# Fitting a nanobody to a MazF-family toxin

A surface that mixes charged, polar and hydrophobic groups poses a problem of exchange: whatever a binder puts there must repay the cost of displacing water. Here that surface is a helix and its neighboring strands and loop on the MazF-family toxin of a toxin-antitoxin system, and the binder is a nanobody.

Target sequence: MDIKLKEIDKDTLEVGDVVGIARKVSYGWGLSFRHQLIIPAKITRITPKRTKFFTDKFGEHDKKEIFYECDGDAGNENYLAKSFKCLSDGIYELSELKRKDRISAISDEDLPEVAEHMKTMMKILEKYKEK

Starting nanobody: EVQLVESGGGLVQPGGSLRLSCTASGMDVSYFDSGWYRQAPGNQRELAATIKVNGIIIYADSVKGRFTISRDKNTVYLQMNSLKPEDTAVYYCHLGEWFGRSDSYDYWGQGTQVTVSS

Structure prediction before any mutation:
């Protein structure tokens, strides 16, 4: 998928404008996923010399930080990053349930539903085994 | 803060049409899954139509063929044709991210009433 993020010219920004903030999705030992979260944040303050920008999500940003337009390409980038993060976090959470011996506590009511979702997921993932 | 302004609701006879609009202040709706949910009295809020960020359009079975969703940069539209009394509900504009964890963002309009009555 060809995703082309658009950088915002900071000279055009005003307080109240929404910008996209890129954040890496880390997994494993020092690895970052190839797609980044693009988090919408509202500009709350710009210093008089325009050397510092503040947002509602992250407070102060460095002068060199790149702000992106929150357009469809940013949405696609964020969607892929979130999809990976959901998978990565889910694997961690399942391993914790197993480690803490909580899997056996899943109720008779919930167990068939969980199993069906797992079966569907593993069917998709089968092609990635043995690489 | 993001504000959604809905318009186009009202009272209409069965078989009539309405066009809903939802304008997002200061943002591009194509960043989000963008669409419309509806809630009849006593029921849970349900999806009517959405355009996902990847461009895929999803309709509830009950509205397929009668409703058409579209969007431009800052506005999402719902064209509702061949309206039926069972379409009577408050219609809510929704911009959202697919994953509903604490770091996910979504926005809801205040709702616009659609009433289909003879």

Every structure and effect described here comes from a computed prediction of the interface, not from measurement. Binder residues are spelled out (serine 30), while target residues take three-letter names (Gly72). Numbering is sequential along each chain and follows no antibody scheme. Each mutant is made from, and compared with, the parent, meaning the best design so far.

## Mutant 1

Changing glycine 26 to lysine, tyrosine 31 to phenylalanine and glutamate 97 to aspartate is predicted to make the nanobody bind more tightly than the starting design.

In CDR1, glycine 26 only grazes Val18, whereas lysine forms a salt bridge with Asp17. Phenylalanine 31 gives up tyrosine's hydrogen bonds to the Ile38 backbone and Asn78 and rests against the largely nonpolar Ile38, Pro40, Cys70, Ala74 and Gly75. In CDR3, aspartate 97 keeps the Lys82 salt bridge but loses a hydrogen bond to Asn78. The three mutations cannot be credited separately here, and all carry forward.

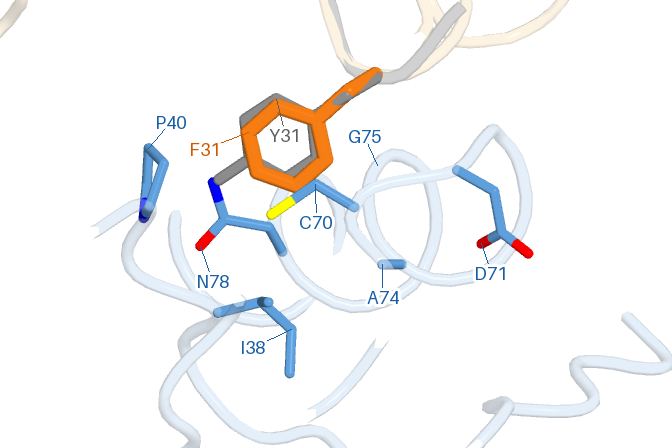
Tyrosine 31 to phenylalanine near Ile38, Pro40 and Ala74, with the old side chain gray, the new one orange and target residues blue. In every panel, a dashed line is a polar contact in that particular model; the text counts only contacts that most of the models share.

## Mutant 2

With the parent as baseline, serine 30 to isoleucine plus valine 53 to leucine sharply lowers predicted affinity.

Isoleucine touches Gly72 but cannot make serine's hydrogen bond to its backbone. In CDR2, leucine 53 meets Gly75 and Tyr79, where valine meets Gly75 and Asn76. Extra bulk at either position may sit poorly against the helix. The parent stays.

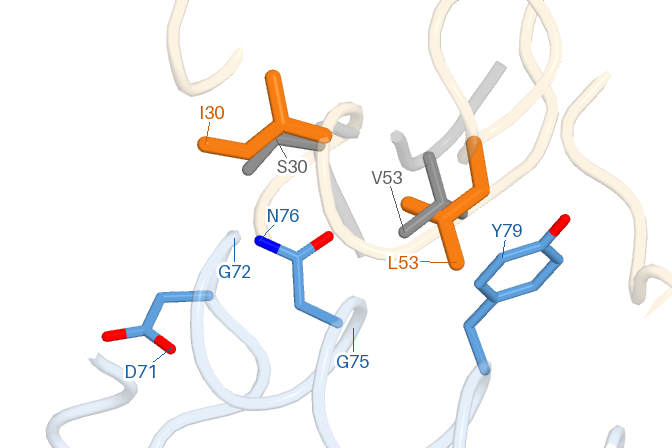
Valine 53 to leucine and serine 30 to isoleucine, beside Gly72, Gly75 and Tyr79.

## Mutant 3

For tryptophan 98 to tyrosine, the prediction is enhanced binding.

This CDR3 tryptophan leans on Tyr79. Tyrosine keeps that contact, adds Asn78 and Lys82, and hydrogen-bonds to the Gly75 backbone. The smaller ring probably fits the helix better, with its hydroxyl within reach of a partner. Valine 53 and phenylalanine 99 also gain contact with Tyr79. The mutation is kept.

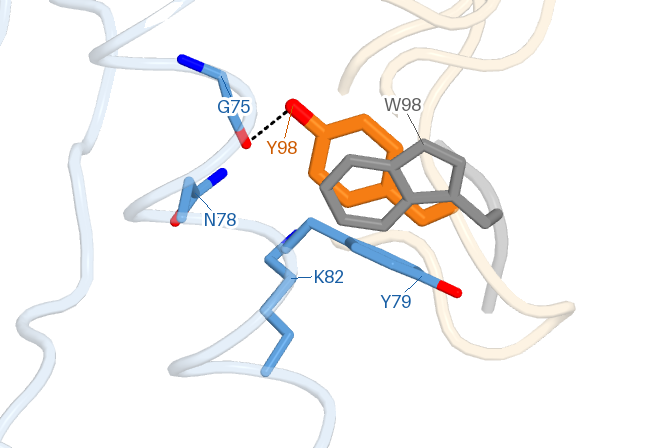
Tryptophan 98 to tyrosine, with Gly75, Asn78, Tyr79 and Lys82.

## Mutant 4

The changes are phenylalanine 31 to threonine, asparagine 54 to arginine and arginine 101 to asparagine. The computed verdict is strongly destabilizing for binding.

Threonine hydrogen-bonds to the Cys70 and Asp71 backbone but abandons most of the ring's packing, a plausible source of the loss. Arginine 54 retains asparagine's contact with Tyr79 and also reaches Met1, while position 101 has no lasting partner in either form. None is retained.

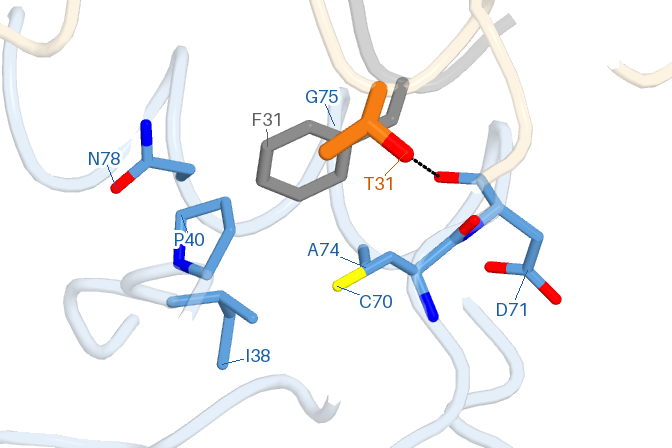
Phenylalanine 31 to threonine, near Pro40, Cys70 and Asp71.

## Mutant 5

Lysine 26 to glycine, serine 30 to glycine and phenylalanine 31 to tyrosine are together expected to make a much weaker binder than the parent.

The Asp17 salt bridge and Gly72 hydrogen bond vanish, and tyrosine 98 loses its bond to Gly75. Tyrosine 31 recovers its hydrogen bonds to Ile38 and Asn78, apparently without compensating. The glycines may also loosen CDR1. The parent stands.

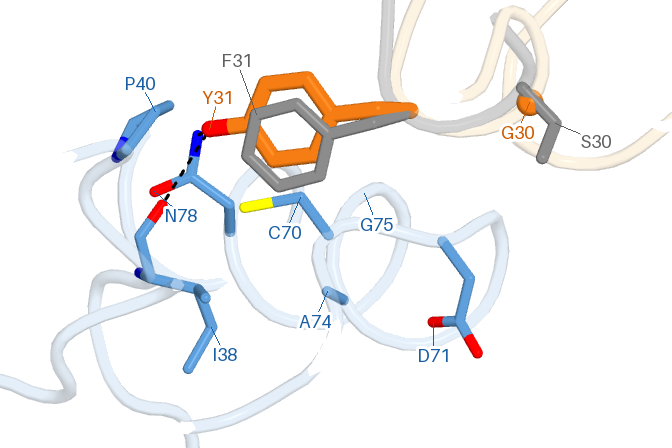
Phenylalanine 31 to tyrosine and serine 30 to glycine, with Ile38, Asp71 and Asn78.

## Mutant 6

Against the parent, valine 53 to alanine with tyrosine 98 to proline lowers modelled affinity.

Alanine only brushes Gly75 and Tyr79, where valine packs. Proline keeps Tyr79 but loses the Gly75 hydrogen bond and the contacts with Asn78 and Lys82. Thinner coverage of the helix is the likely cost, and both mutations are dropped.

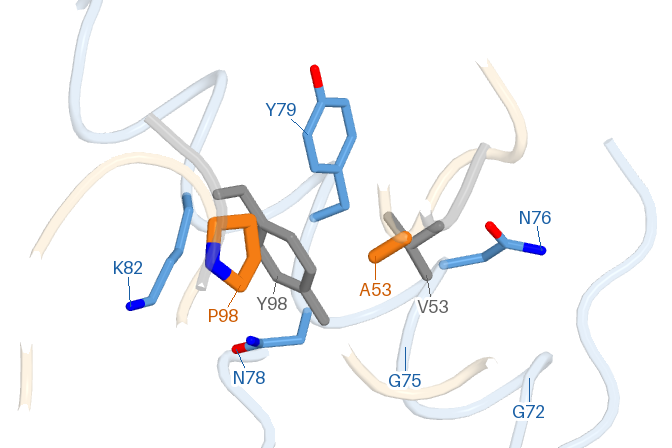
Tyrosine 98 to proline and valine 53 to alanine, facing Gly75, Tyr79 and Lys82.

## Mutant 7

For lysine 26 to serine with tyrosine 98 to glutamate, the prediction is reduced binding.

Neither new residue holds on to the target. Serine lacks the length and charge to pair with Asp17, and glutamate replaces none of the ring's helix contacts, even with Lys82 in the neighborhood. The parent is unchanged.

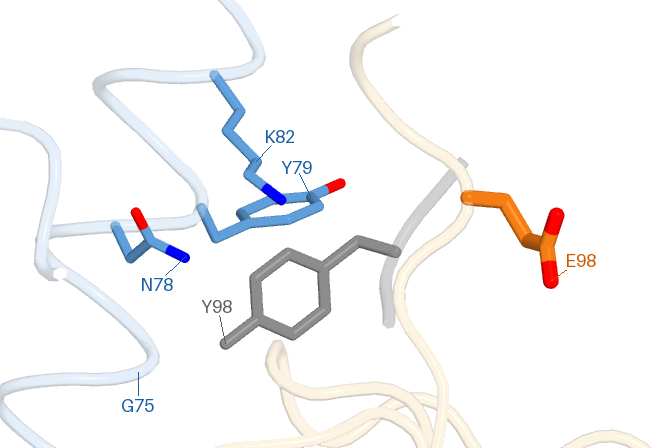
Tyrosine 98 to glutamate, with Gly75, Tyr79 and Lys82.

## Mutant 8

This mutant combines phenylalanine 31 to tyrosine, asparagine 54 to serine and aspartate 97 to glutamate. The predicted effect is severely destabilizing for binding.

In the parent, these positions engage the patch around Pro40, the Tyr79 side chain and Lys82, respectively. The mutant cannot be placed reliably on the target, so contacts cannot explain the loss. It is set aside.

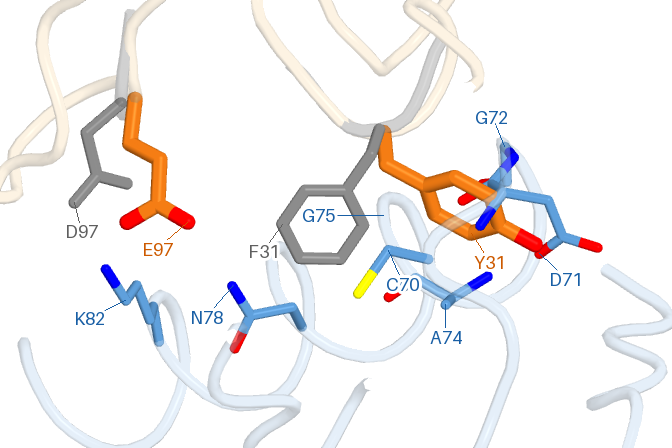
Phenylalanine 31 to tyrosine and aspartate 97 to glutamate, overlaid on the parent's pose near Cys70, Asn78 and Lys82.

## Mutant 9

Phenylalanine 31 to leucine is predicted to leave the nanobody binding far more weakly than the parent.

No trustworthy bound arrangement emerges, so leucine's contacts are unknown. Still, this single mutation suggests that hydrophobicity alone is insufficient: spanning the patch from Ile38 to Gly75 may take a broad, flat ring. Phenylalanine stays.

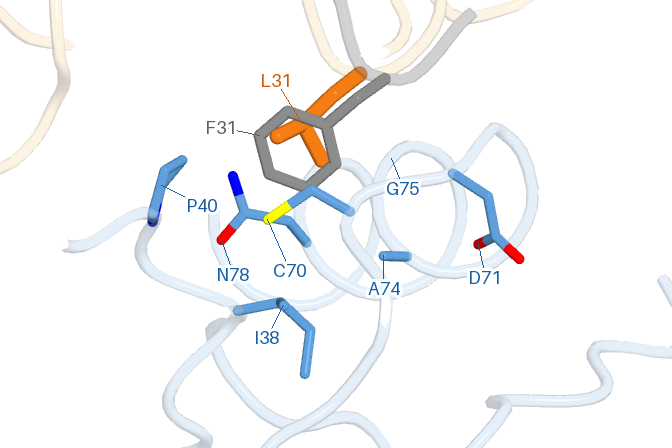
Phenylalanine 31 to leucine, with Ile38, Pro40, Cys70 and Ala74.

## Mutant 10

Relative to the parent, serine 30 to asparagine plus serine 104 to glutamate raises predicted affinity.

Asparagine 30 loses the Gly72 hydrogen bond and merely skims Asp71 and Gly72, so that bond appears dispensable. In CDR3, serine 104 scarcely reaches Lys57, whereas glutamate joins aspartate 97 in pairing with Lys82. Valine 53 also gains packing and a backbone hydrogen bond with Asn76. The new salt bridge is an attractive explanation, but neither mutation is tested alone. Both carry forward.

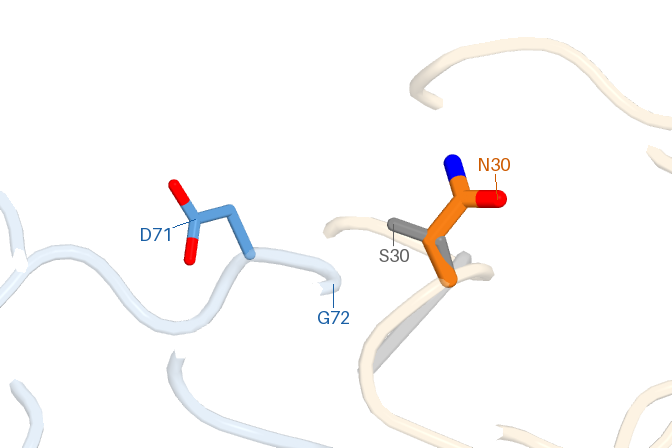
Serine 30 to asparagine, beside Asp71 and Gly72.

## Mutant 11

For valine 53 to phenylalanine with tyrosine 98 to glutamine, the prediction is greatly reduced binding.

Phenylalanine 53 touches Asn76 and Tyr79 but loses Gly75 and the backbone hydrogen bond to Asn76. Glutamine preserves the parent's Asn78 hydrogen bond and Tyr79 contact while releasing Gly75 and Lys82. Both may fit the helix less closely, and neither is kept.

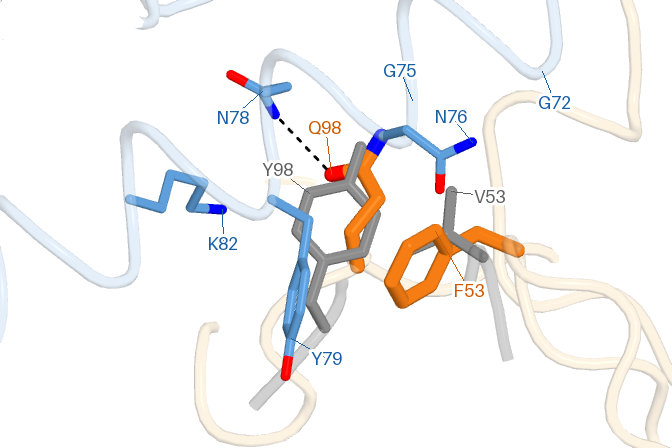
Tyrosine 98 to glutamine and valine 53 to phenylalanine, near Gly75, Asn76 and Tyr79.

## Mutant 12

The mutations are aspartate 28 to tyrosine, phenylalanine 99 to glycine and tyrosine 105 to serine. The computed verdict is heavily destabilizing for binding.

Position 28 lies against Asp71 either way. In CDR3, however, position 99 lets go of Tyr79, Lys82 and Ser83, and position 105 of Pro40. Losing those rings probably matters, although their shares are unresolved. The parent remains.

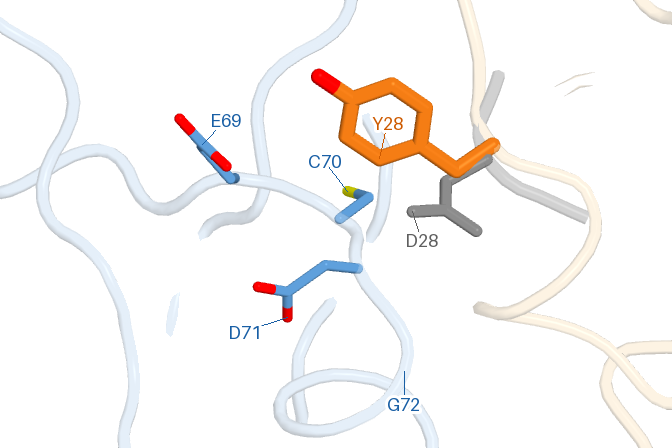
Aspartate 28 to tyrosine, beside Cys70, Asp71 and Gly72.

## Mutant 13

Phenylalanine 31 to tyrosine with asparagine 54 to serine is expected to give a far weaker binder than the parent.

The parent's contacts around Pro40 and Tyr79 have no dependable counterpart to inspect, because the mutant's placement is uncertain. This echoes mutant 8 and shows that such a result does not require changing aspartate 97. Both mutations are discarded.

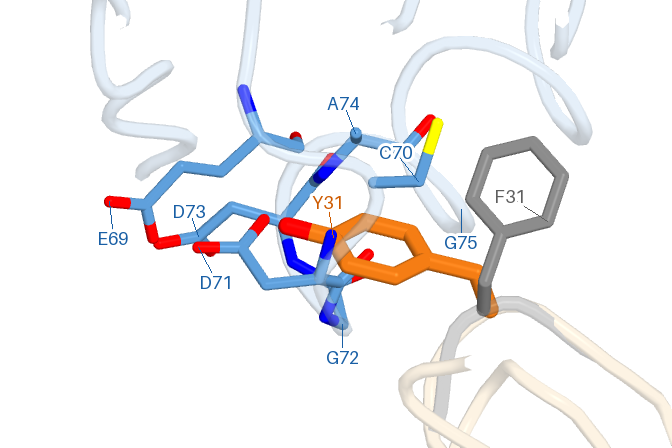
Phenylalanine 31 to tyrosine, overlaid on the parent's pose near Cys70, Ala74 and Gly75.

## Mutant 14

Taking the parent as baseline, phenylalanine 31 to tyrosine alone lowers predicted affinity.

Tyrosine keeps most of the packing and adds hydrogen bonds to the Ile38 backbone and Asn78, while valine 53 loses its backbone bond to Asn76. The new bonds may not repay the cost of dehydrating and accommodating the hydroxyl. The larger loss in mutant 13 suggests that asparagine 54 also contributes, at least alongside tyrosine 31. Phenylalanine is retained.

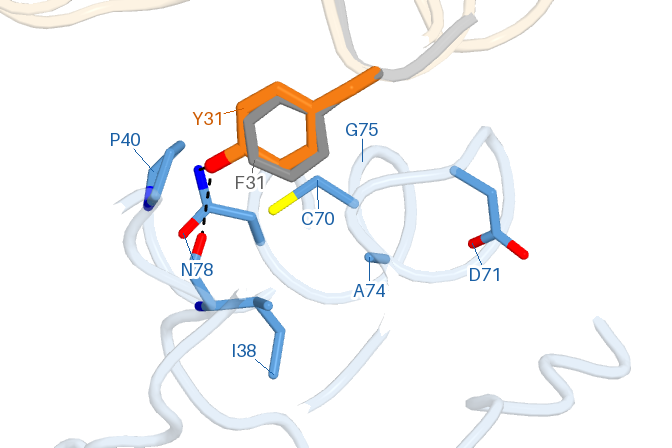
Phenylalanine 31 to tyrosine, among Ile38, Pro40 and Asn78.

## Mutant 15

For lysine 26 to histidine, aspartate 97 to tryptophan and tyrosine 98 to leucine, the prediction is much poorer binding.

Histidine only grazes Val18, and tryptophan lies against Lys82 without offering a negative charge, so both positions lose their salt bridges. Leucine keeps Tyr79 but cannot reproduce tyrosine's hydrogen bonds. Any of these losses could contribute, and the parent stays.

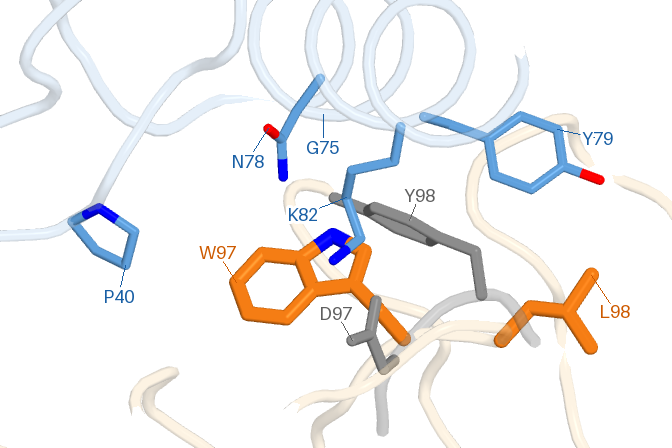
Tyrosine 98 to leucine and aspartate 97 to tryptophan, near Asn78, Tyr79 and Lys82.

## Mutant 16

Here the changes are valine 53 to alanine and aspartate 97 to threonine. The modelled effect is strongly destabilizing for binding.

Alanine keeps Gly75 but leaves Asn76 and Tyr79. Threonine replaces the Lys82 salt bridge with a hydrogen bond. Lysine 26 also parts from Asp17, and methionine 27 from Pro40, suggesting a wider shift of the interface. Neither mutation is adopted.

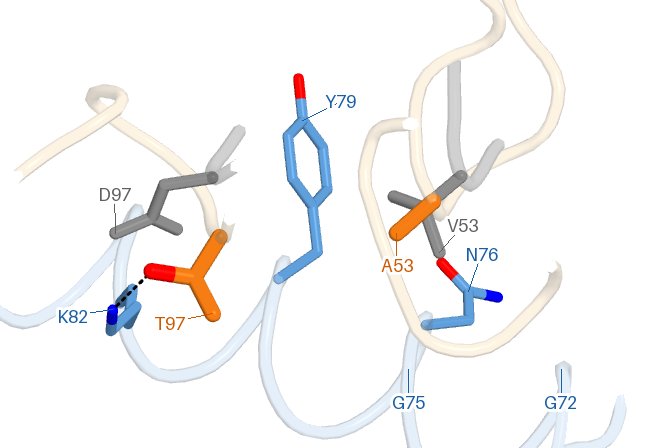
Valine 53 to alanine and aspartate 97 to threonine, with Gly75, Asn76 and Lys82.

## Mutant 17

Aspartate 33 to asparagine is predicted to leave the nanobody binding about as well as the parent.

This CDR1 position makes no persistent target contact with either side chain, which probably explains why its charge matters little. The parent is kept.

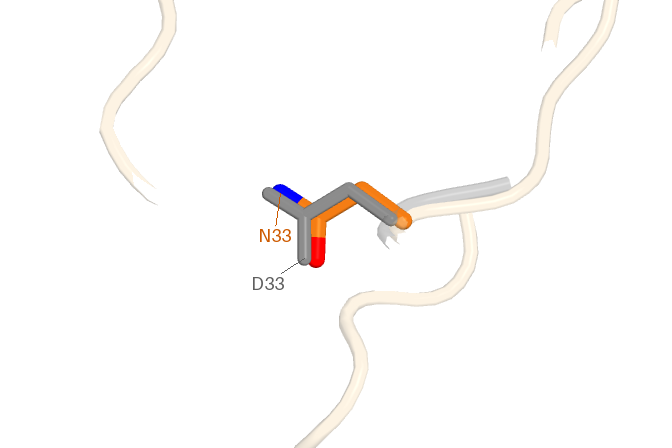
Aspartate 33 to asparagine, with no target residue close enough to draw.

## Mutant 18

Compared with the parent, aspartate 106 to asparagine keeps predicted affinity near baseline.

Neither side chain at this CDR3 position steadily engages the target. Tyrosine 98 loses its hydrogen bond to Asn78, hinting that this particular bond contributes little. The mutation is not carried forward.

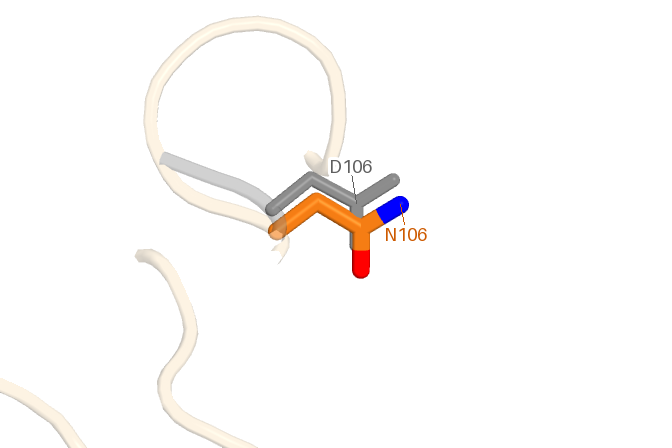
Aspartate 106 to asparagine, with no target residue near enough to show.

## What this target wants from a binder

The best design is mutant 10, predicted to bind far better than the start, with a confidently modelled interface. It carries lysine 26, asparagine 30, phenylalanine 31, aspartate 97, tyrosine 98 and glutamate 104.

Final sequence: EVQLVESGGGLVQPGGSLRLSCTASKMDVNFFDSGWYRQAPGNQRELAATIKVNGIIIYADSVKGRFTISRDKNTVYLQMNSLKPEDTAVYYCHLGDYFGRSDEYDYWGQGTQVTVSS

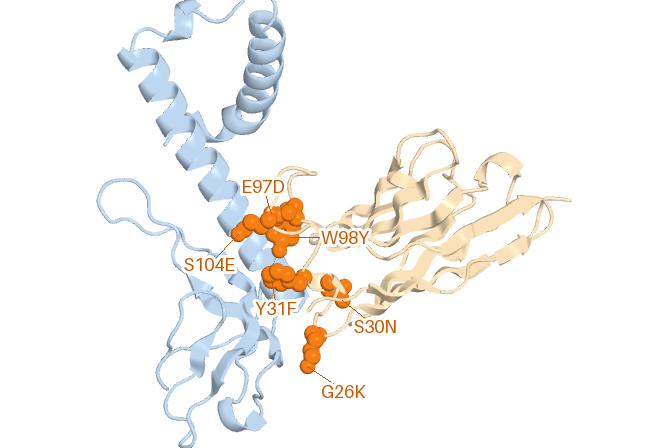
The final complex, with the target pale blue, the binder pale orange and side chains that differ from the start as orange spheres.

The predictions most clearly favor two aromatic residues, each supported by a single mutation. Position 31 prefers phenylalanine against Ile38, Pro40, Cys70 and Ala74, while position 98 prefers tyrosine, lying along the helix and bonding to the Gly75 backbone. A hydroxyl can thus suit one site and be a liability at another.

Evidence from combined mutations favors a medium-sized valine at 53, asparagine at 54 beside Tyr79, and rings at 99 and 105. It also favors complementary charges: lysine 26 opposite Asp17, and acidic residues at 97 and 104 around Lys82. Methionine 27 on Val18 and Pro40, and framework glutamate 1 paired with Lys42, extend the modelled interface but are untested.

The predictions argue against shrinking or hydroxylating the ring at 31, removing the CDR3 rings, resizing valine 53 or giving up the salt bridges. They favor close packing and matched charge over hydrogen bonds added for their own sake.